The target is the chemotaxis protein CheW from Comamonas.

Target sequence: MAERETLKDVQLRLLARLQAASAENVAVASWLAVECADLRLLLPLTQAGEIFSWSGTQPVPHARPWFLGVANLRGVLAGVIDLAMLLGAPVQARSEQALSECALVTMGAALEVNAALLIDRFAGLRGAQDFVATQPPAPDALPCMRAVQINARDEHWQILDLQTLAQDAAFLNIGA

Starting binder sequence: SEIARKRRLIARYARQLERVLNILEENPGFSEEIKRKYLRRARFLMRKVSKLIKEVLEMEAALQ

Predicted structure:
């Protein structure tokens, strides 16, 4: 019995094609827009890798709560990171139903880590033209949190530097 | 129903986005200016699709 393509599957398939087309026409200001809990995040397109639907993980004992386990993503073993939890959002362990509605984006190859970030929802791509103002990060922002982009509807989108995240000592210390 | 209406809109915008993506993929020789214009259209359509999908999924969750 063939599975019908869900709305999430349609979104991810089209977003992956758009991401590939955008990478061939590299604009420094292009971002992958994602939502993680109540966070609106911009992932630099030069630092984000491939997009996958959630397909489960193999858990790892004694791992930090934000490390969900290991997944085989098109033949590459990757550690799966709950990005909302890593960034300090007040989220609980996700049910299997909640996880089935999530997606993954891998850290780009240039970052030299086999990790994928769990994303609650993709919101498409953004370029500099989608924003009307820029603010510096909040005084208490994490080191990976760069400037905040603000669109015409006064929605605040936080740029996240994935290279800084990949080098973070907490991110590198999966074991407790 | 409102969910059904939004699902039809999603299908319409998704088809438009597929056409733009097909054009980009079939024409690697476009200038950077032309590629940028098609990419702007594709990003707009992707945003519309993504917003509508979010709305439908939230409405469906509220019915459970």
């Amino acid at each position: 019995m063939a599975e019908r393509e869900t709305l999430k599957d349609v979104q991810l398939r089209l977003l992956a094609r758009l991401q590939a087309a955008s990478a061939e026409n590299v604009a420094v200001a292009s971002w992958l827009a994602v939502e993680c809990a109540d966070l609106r995040l911009l992932l630099p397109l030069t630092q984000a890798g491939e997009i996958f639907s959630w397909s489960g993980t193999q858990p790892v004992p004694h791992a930090r709560p934000w490390f969900l386990g290991v997944a085989n993503l098109r033949g590459v073993l990757a550690g799966v990171i709950d990005l909302a939890m890593l960034l300090g959002a007040p989220v609980q362990a996700r049910s299997e139903q909640a996880l089935s509605e999530c997606a993954l984006v891998t850290m780009g190859a240039a970052l030299e880590v086999n990790a994928a970030l769990l994303i609650d929802r993709f919101a498409g791509l953004r370029g500099a033209q989608d924003f009307v103002a820029t603010q510096p990060p909040a005084p208490d922002a994490l080191p990976c949190m760069r400037a905040v982009q603000i669109n015409a509807r006064d929605e605040h989108w936080q740029i996240l530097d994935l290279q800084t995240l990949a080098q973070d000592a907490a991110f590198l210390n999966i074991g407790a | 129903s409102e969910i059904a209406r939004k699902r039809r809109l999603i299908a319409r915008y998704a088809r438009q986005l597929e056409r733009v993506l097909n054009i980009l993929e079939e024409n690697p020789g476009f200038s950077e200016e032309i590629k940028r214009k098609y990419l702007r259209r594709a990003r707009f359509l992707m945003r519309k699709v993504s917003k509508l999908i979010k709305e439908v999924l939230e409405m469906e969750a509220a019915l459970q």

All structures and outcomes below are predictions from a structural model, plausible but untested by experiment.

## Variant 1: positions 18, 22 and 46

The binder swaps Glu18→Ser + Asn22→Asp + Met46→Trp gave a variant superior by the score to the starting design. On the binder's second helix, Met46 had rested against the target's Gln11, Leu14, Leu15 and Leu18. The larger tryptophan kept those neighbours, reached the target's Ala123 and Gly124, and made a hydrogen bond to the backbone of Gln11.

On the first helix, Asp22 turned a hydrogen bond with the target's Arg17 into a salt bridge, while Ser18 gave up a salt bridge to the target's Arg13. The binder's Lys54 also lost its contacts with the target's Glu35 and Arg121. This variant alone could not apportion the credit, and all three swaps were carried forward.

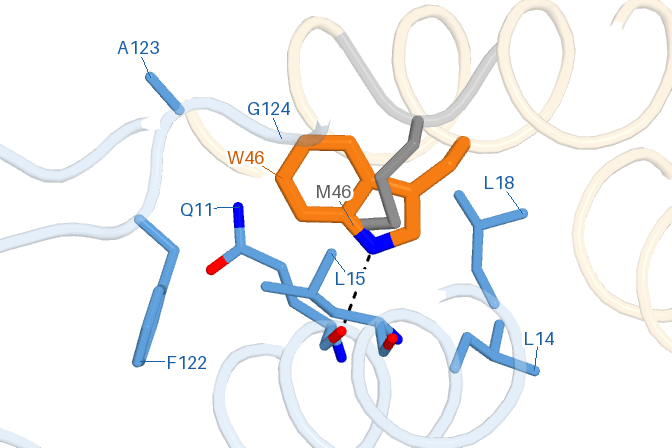
Met46→Trp among target residues including Gln11, Leu18 and Ala123, with the old side chain gray, the new one orange and the target's residues blue. Dashes in these pictures mark polar contacts in a single prediction; only those that persist from model to model count as bonds in the text.

## Variant 2: positions 40, 43 and 46

Arg40→Lys + Arg43→Glu + Trp46→Phe was inferior by the score to the best design so far. Position 40 only grazed the target with either side chain. The binder's Arg43, however, had formed a hydrogen bond to the backbone of the target's Val28 and a salt bridge with its Asp130, and the negatively charged glutamate made neither. Phe46 lost the backbone hydrogen bond that tryptophan had made. Either loss could have contributed, and none of the swaps was kept.

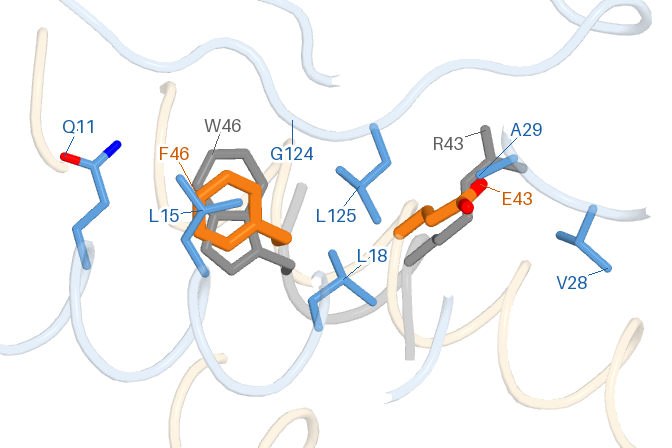
Trp46→Phe and Arg43→Glu, with target residues including Gln11, Leu18, Val28 and Leu125.

## Variant 3: positions 14, 21 and 39

By the score, Ala14→Met + Leu21→Asp + Leu39→Phe was far inferior. The binder could no longer be placed reliably on the target, so only the old contacts offered clues. Its Leu21 had lain against the target's Arg17 and Leu18, its Leu39 against Ala21, Asn25 and Val28, and its Ala14 had just brushed Leu14. A charge in a greasy contact or extra bulk in a snug one might have been responsible.

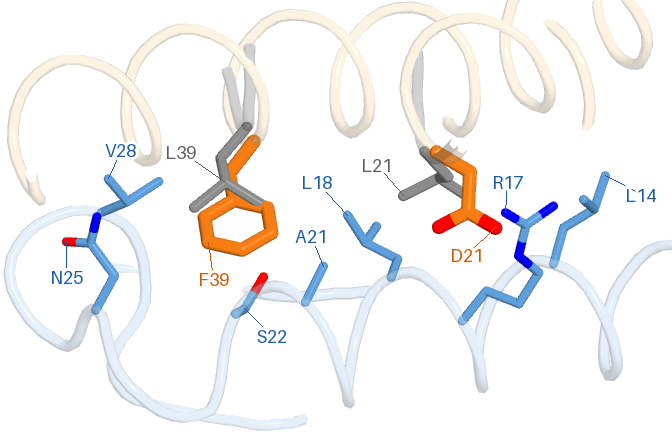
Leu39→Phe and Leu21→Asp, overlaid on the earlier design's pose, near the target's Arg17, Leu18, Ala21, Asn25 and Val28.

## Variant 4: position 46

Tried alone, Trp46→Phe proved inferior by the score. Phenylalanine still met the target's Gln11, Leu14, Leu15, Leu18 and Gly124, but it fell short of Ala123 and had no ring NH to donate to the Gln11 backbone. An aromatic ring apparently supplied only part of what tryptophan offered.

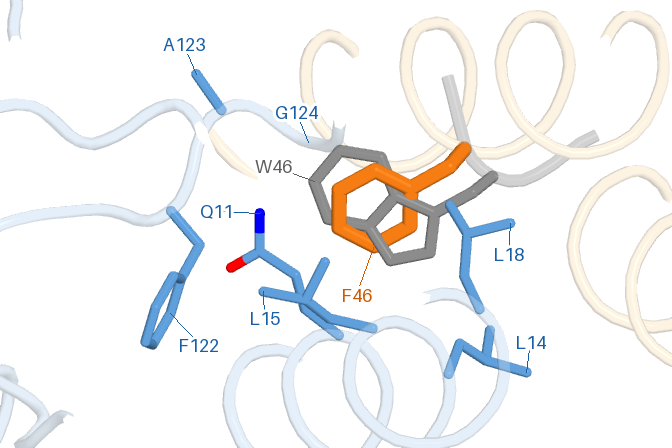
Trp46→Phe beside the target's Gln11, Leu14, Leu15, Leu18 and Phe122 to Gly124.

## Variant 5: position 46

Trp46→Met, a return to the starting residue, was far inferior by the score. Methionine held on to the target helix at Gln11, Leu14, Leu15 and Leu18, but lost the backbone hydrogen bond and both strand contacts, Ala123 and Gly124. Elsewhere, the binder's Ser18 gained a hydrogen bond to the target's Arg17, and its Lys54 came close to the target's like-charged Arg121.

This reversal isolated Trp46 as an important part of the first variant. The order of tryptophan, then phenylalanine, then methionine suggested that the site rewarded a side chain able to span from helix to strand.

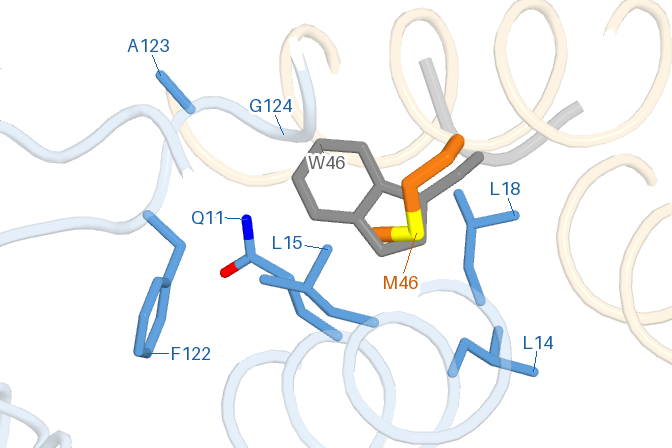
Trp46→Met beside the target's Gln11, Leu14, Leu15, Leu18 and Phe122 to Gly124.

## Variant 6: position 40

With Arg40→Trp, the binder was superior by the score. Arginine at this spot on the second helix had hardly reached the target's Val28, whereas tryptophan settled against both Val28 and Gln129. The binder's Arg43 also gained packing against Val28, and its Ser50 against the target's Gln11. The broad, rigid ring probably covered this edge of the site better than a flexible charged chain. Trp40 became part of the best design so far.

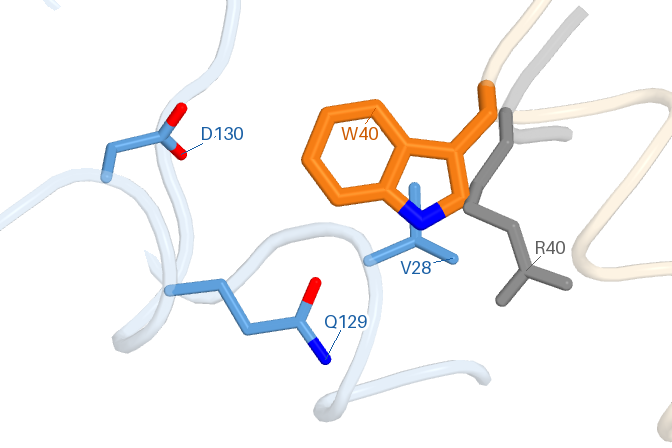
Arg40→Trp with the target's Val28, Gln129 and Asp130.

## Variant 7: position 43

Arg43→Tyr left the design far inferior by the score, with no dependable binding position. Arginine had been doing several jobs: lying along the target's Leu18, Val28 and Leu125, hydrogen bonding to the Val28 backbone, and pairing with Asp130. Tyrosine had no positive charge for the salt bridge, and its stiff ring may have fitted poorly where a slender chain had passed.

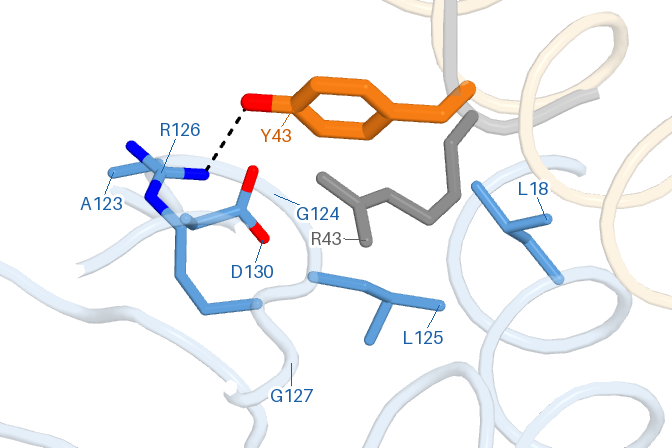
Arg43→Tyr with target residues including Leu18, Leu125, Arg126 and Asp130.

## Variant 8: position 17

The swap Leu17→Ile came out inferior by the score. Both side chains touched the target's Leu14 from the first helix, so the local contact did not explain the result. Farther away, the binder's Trp46 lost its packing against the target's Leu18, as did its Ser50 against Gln11. Isoleucine's branch, closer to the backbone, may have subtly changed how the helices sat.

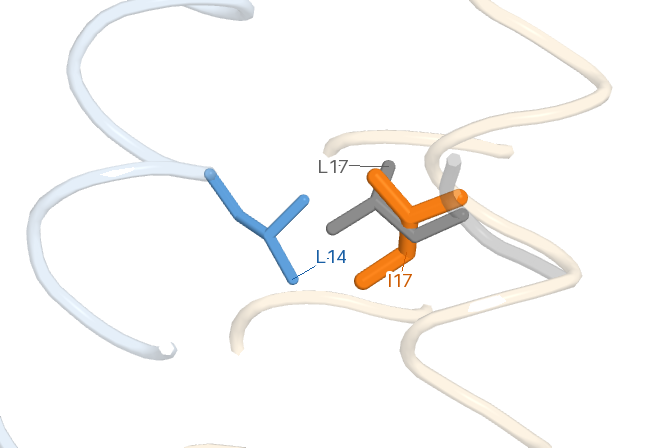
Leu17→Ile next to the target's Leu14.

## Variant 9: positions 18, 21 and 53

Together, Ser18→Asp + Leu21→Ser + Ile53→Glu were far inferior by the score, and no trustworthy arrangement of the complex emerged. The binder's Ser18 had made little contact, but its Leu21 had covered the target's Arg17 and Leu18, and its Ile53 the target's Leu7 and Gln11. Making a hydrophobic contact polar on each helix was a likely cause, though the swaps could not be judged separately.

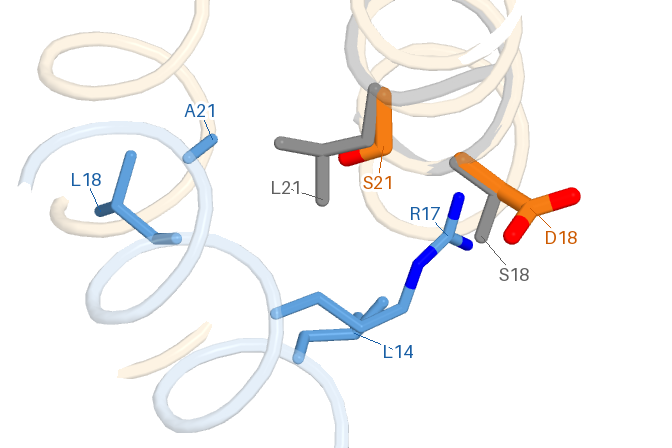
Leu21→Ser and Ser18→Asp, overlaid on the earlier design's pose, with the target's Leu14, Arg17, Leu18 and Ala21.

## Variant 10: positions 10, 43 and 53

The variant carrying Ile10→Arg + Arg43→Gln + Ile53→Val was far inferior by the score. The binder shifted on the target, and none of the new side chains found a lasting partner. Both isoleucines had leaned on the target's Leu7, while Arg43 had held its Val28 and Asp130 toward the other end of the site. Disturbing both ends at once may have dislodged the binder.

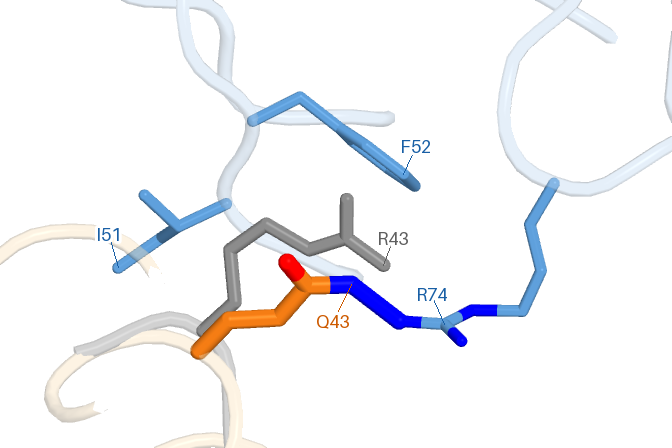
Arg43→Gln, with the old binder overlaid on the new pose, near the target's Ile51, Phe52 and Arg74.

## Variant 11: position 40

Trp40→His was inferior by the score to the best design so far. The smaller ring kept the contact with the target's Val28 but not with Gln129, and the binder's Ser50 lost its packing against the target's Gln11. This supported the idea that tryptophan's breadth was useful here.

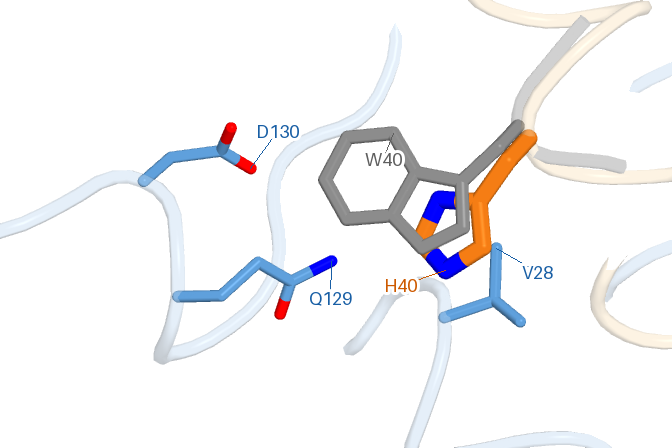
Trp40→His with the target's Val28, Gln129 and Asp130.

## Variant 12: position 21

On its own, Leu21→His made the binder far inferior by the score. Its placement became too uncertain to read new contacts from. Leucine had sat against the target's Arg17 and Leu18, and a flat, more polar ring presumably matched their hydrocarbon surfaces poorly. Position 21 had previously changed only in combinations, and this variant showed that it was sensitive by itself.

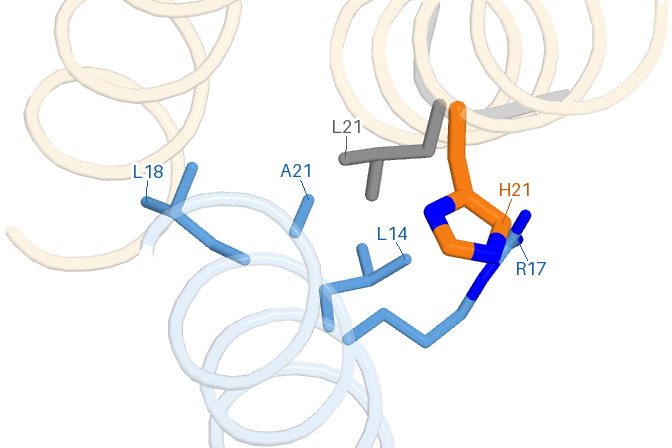
Leu21→His, overlaid on the earlier design's pose, with the target's Leu14, Arg17, Leu18 and Ala21.

## Variant 13: positions 39, 40 and 53

Leu39→Met + Trp40→Glu + Ile53→Leu turned out far inferior by the score. Met39 traded the target's Asn25 for Leu18, and Leu53 kept the old contacts while adding the target's Lys8. Glu40, in contrast, held neither Val28 nor Gln129 on the target. The binder's unchanged Arg43 also lost its backbone hydrogen bond and its packing against the target's Val28 and Leu125. The damage seemed to centre on this patch, although no single swap could be blamed.

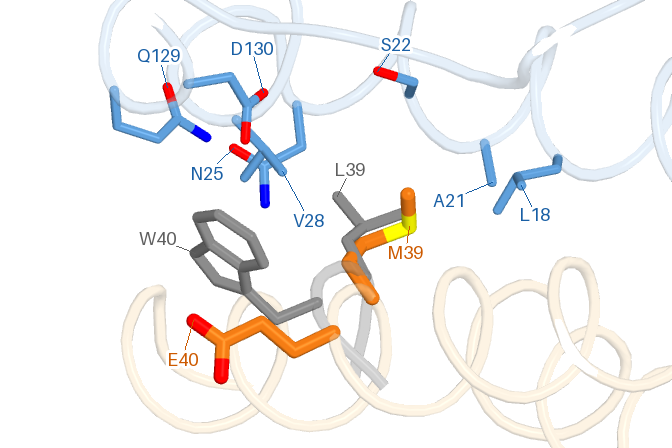
Leu39→Met and Trp40→Glu, with target residues including Leu18, Asn25, Val28 and Gln129.

## Variant 14: position 43

Judged by the score, Arg43→Ser was inferior. Serine only skimmed the target's Leu18 and Leu125, and the bonds to Val28 and Asp130 disappeared. The penalty was milder than with tyrosine, suggesting that leaving this space empty cost less than filling it with an ill-fitting ring.

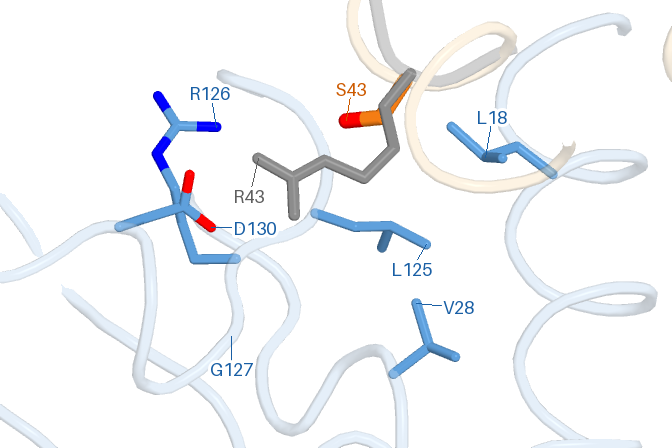
Arg43→Ser with target residues including Leu18, Val28, Leu125 and Asp130.

## Variant 15: position 25

The charge reversal Glu25→Lys was superior by the score. Glutamate on the first helix had formed a salt bridge with the target's Arg17, whereas lysine made no consistent contact, and the binder's Ser50 lost its packing against the target's Gln11. These contacts did not explain the gain. The binder's Asp22 still paired with Arg17, which may have made a second acid dispensable. Lys25 was carried forward.

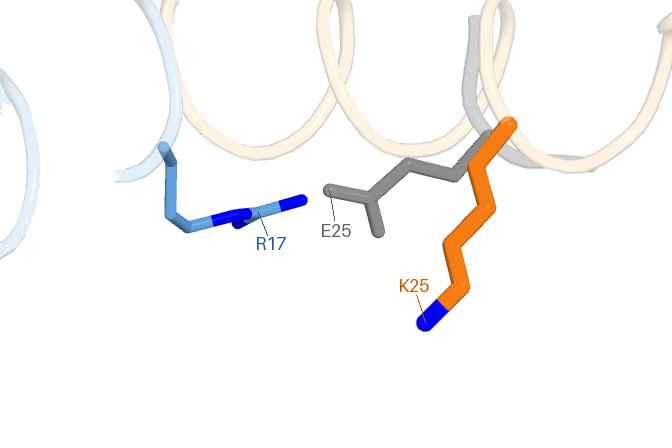
Glu25→Lys near the target's Arg17.

## Variant 16: positions 16, 40 and 46

Gln16→Asp + Trp40→Lys + Trp46→Phe was far inferior by the score to the best design so far. Position 16 did not engage the target before or after. Lys40 let go of the target's Val28 and Gln129, while Phe46 lost the target's Phe122 and Ala123 along with the hydrogen bond to Gln11. Losing both tryptophans probably compounded the cost seen when each was replaced alone.

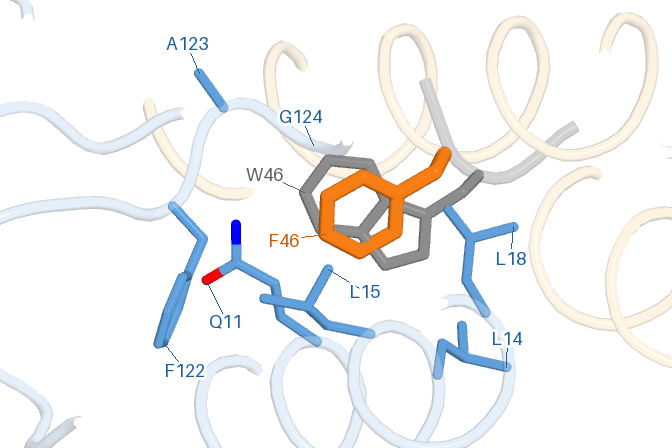
Trp46→Phe among the target's Gln11, Leu14, Leu15, Leu18 and Phe122 to Gly124.

## What CheW wants from a binder

The best design overall was variant 15, which carried Glu18→Ser + Asn22→Asp + Glu25→Lys + Arg40→Trp + Met46→Trp. It was far superior to the start by the score, and its interface was predicted with confidence.

Final binder sequence: SEIARKRRLIARYARQLSRVLDILKENPGFSEEIKRKYLWRARFLWRKVSKLIKEVLEMEAALQ

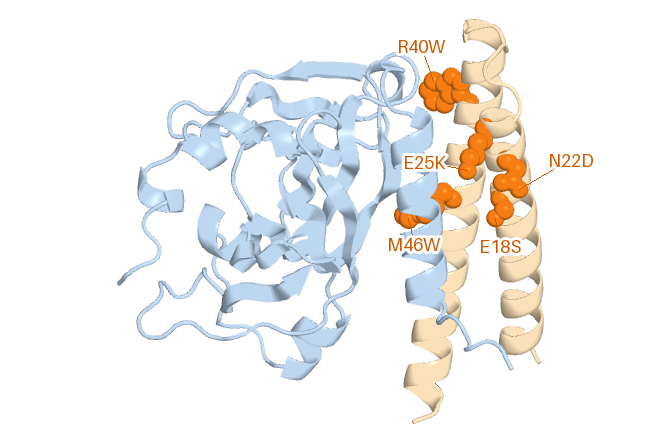
The whole final complex, with the target pale blue, the binder pale orange and the side chains that differ from the start as orange spheres.

The predictions favored three large side chains on the binder's second helix. Trp46 spanned from the target's Leu14, Leu15 and Leu18 to its strand at Phe122 to Gly124, while hydrogen bonding to the Gln11 backbone. Arg43 supplied the length and positive charge to reach the target's Val28 backbone and Asp130. Trp40 laid a broad ring over the target's Val28 and Gln129.

On the first helix, the predictions favored leucine at position 21, against the target's Arg17 and Leu18, and at position 17, against its Leu14. The best design also kept Ile10 and Ile53 around the target's Leu7, Leu39 near its Ala21 and Val28, and Asp22 opposite its Arg17, though these positions were changed only in combinations. Lysine was preferred to glutamate at position 25, so not every salt bridge was worth keeping.

The changes to avoid, by these predictions, were smaller residues in place of either tryptophan, replacement of Arg43 (especially by a bulky ring), polar side chains at position 21, and even the conservative swap to isoleucine at position 17.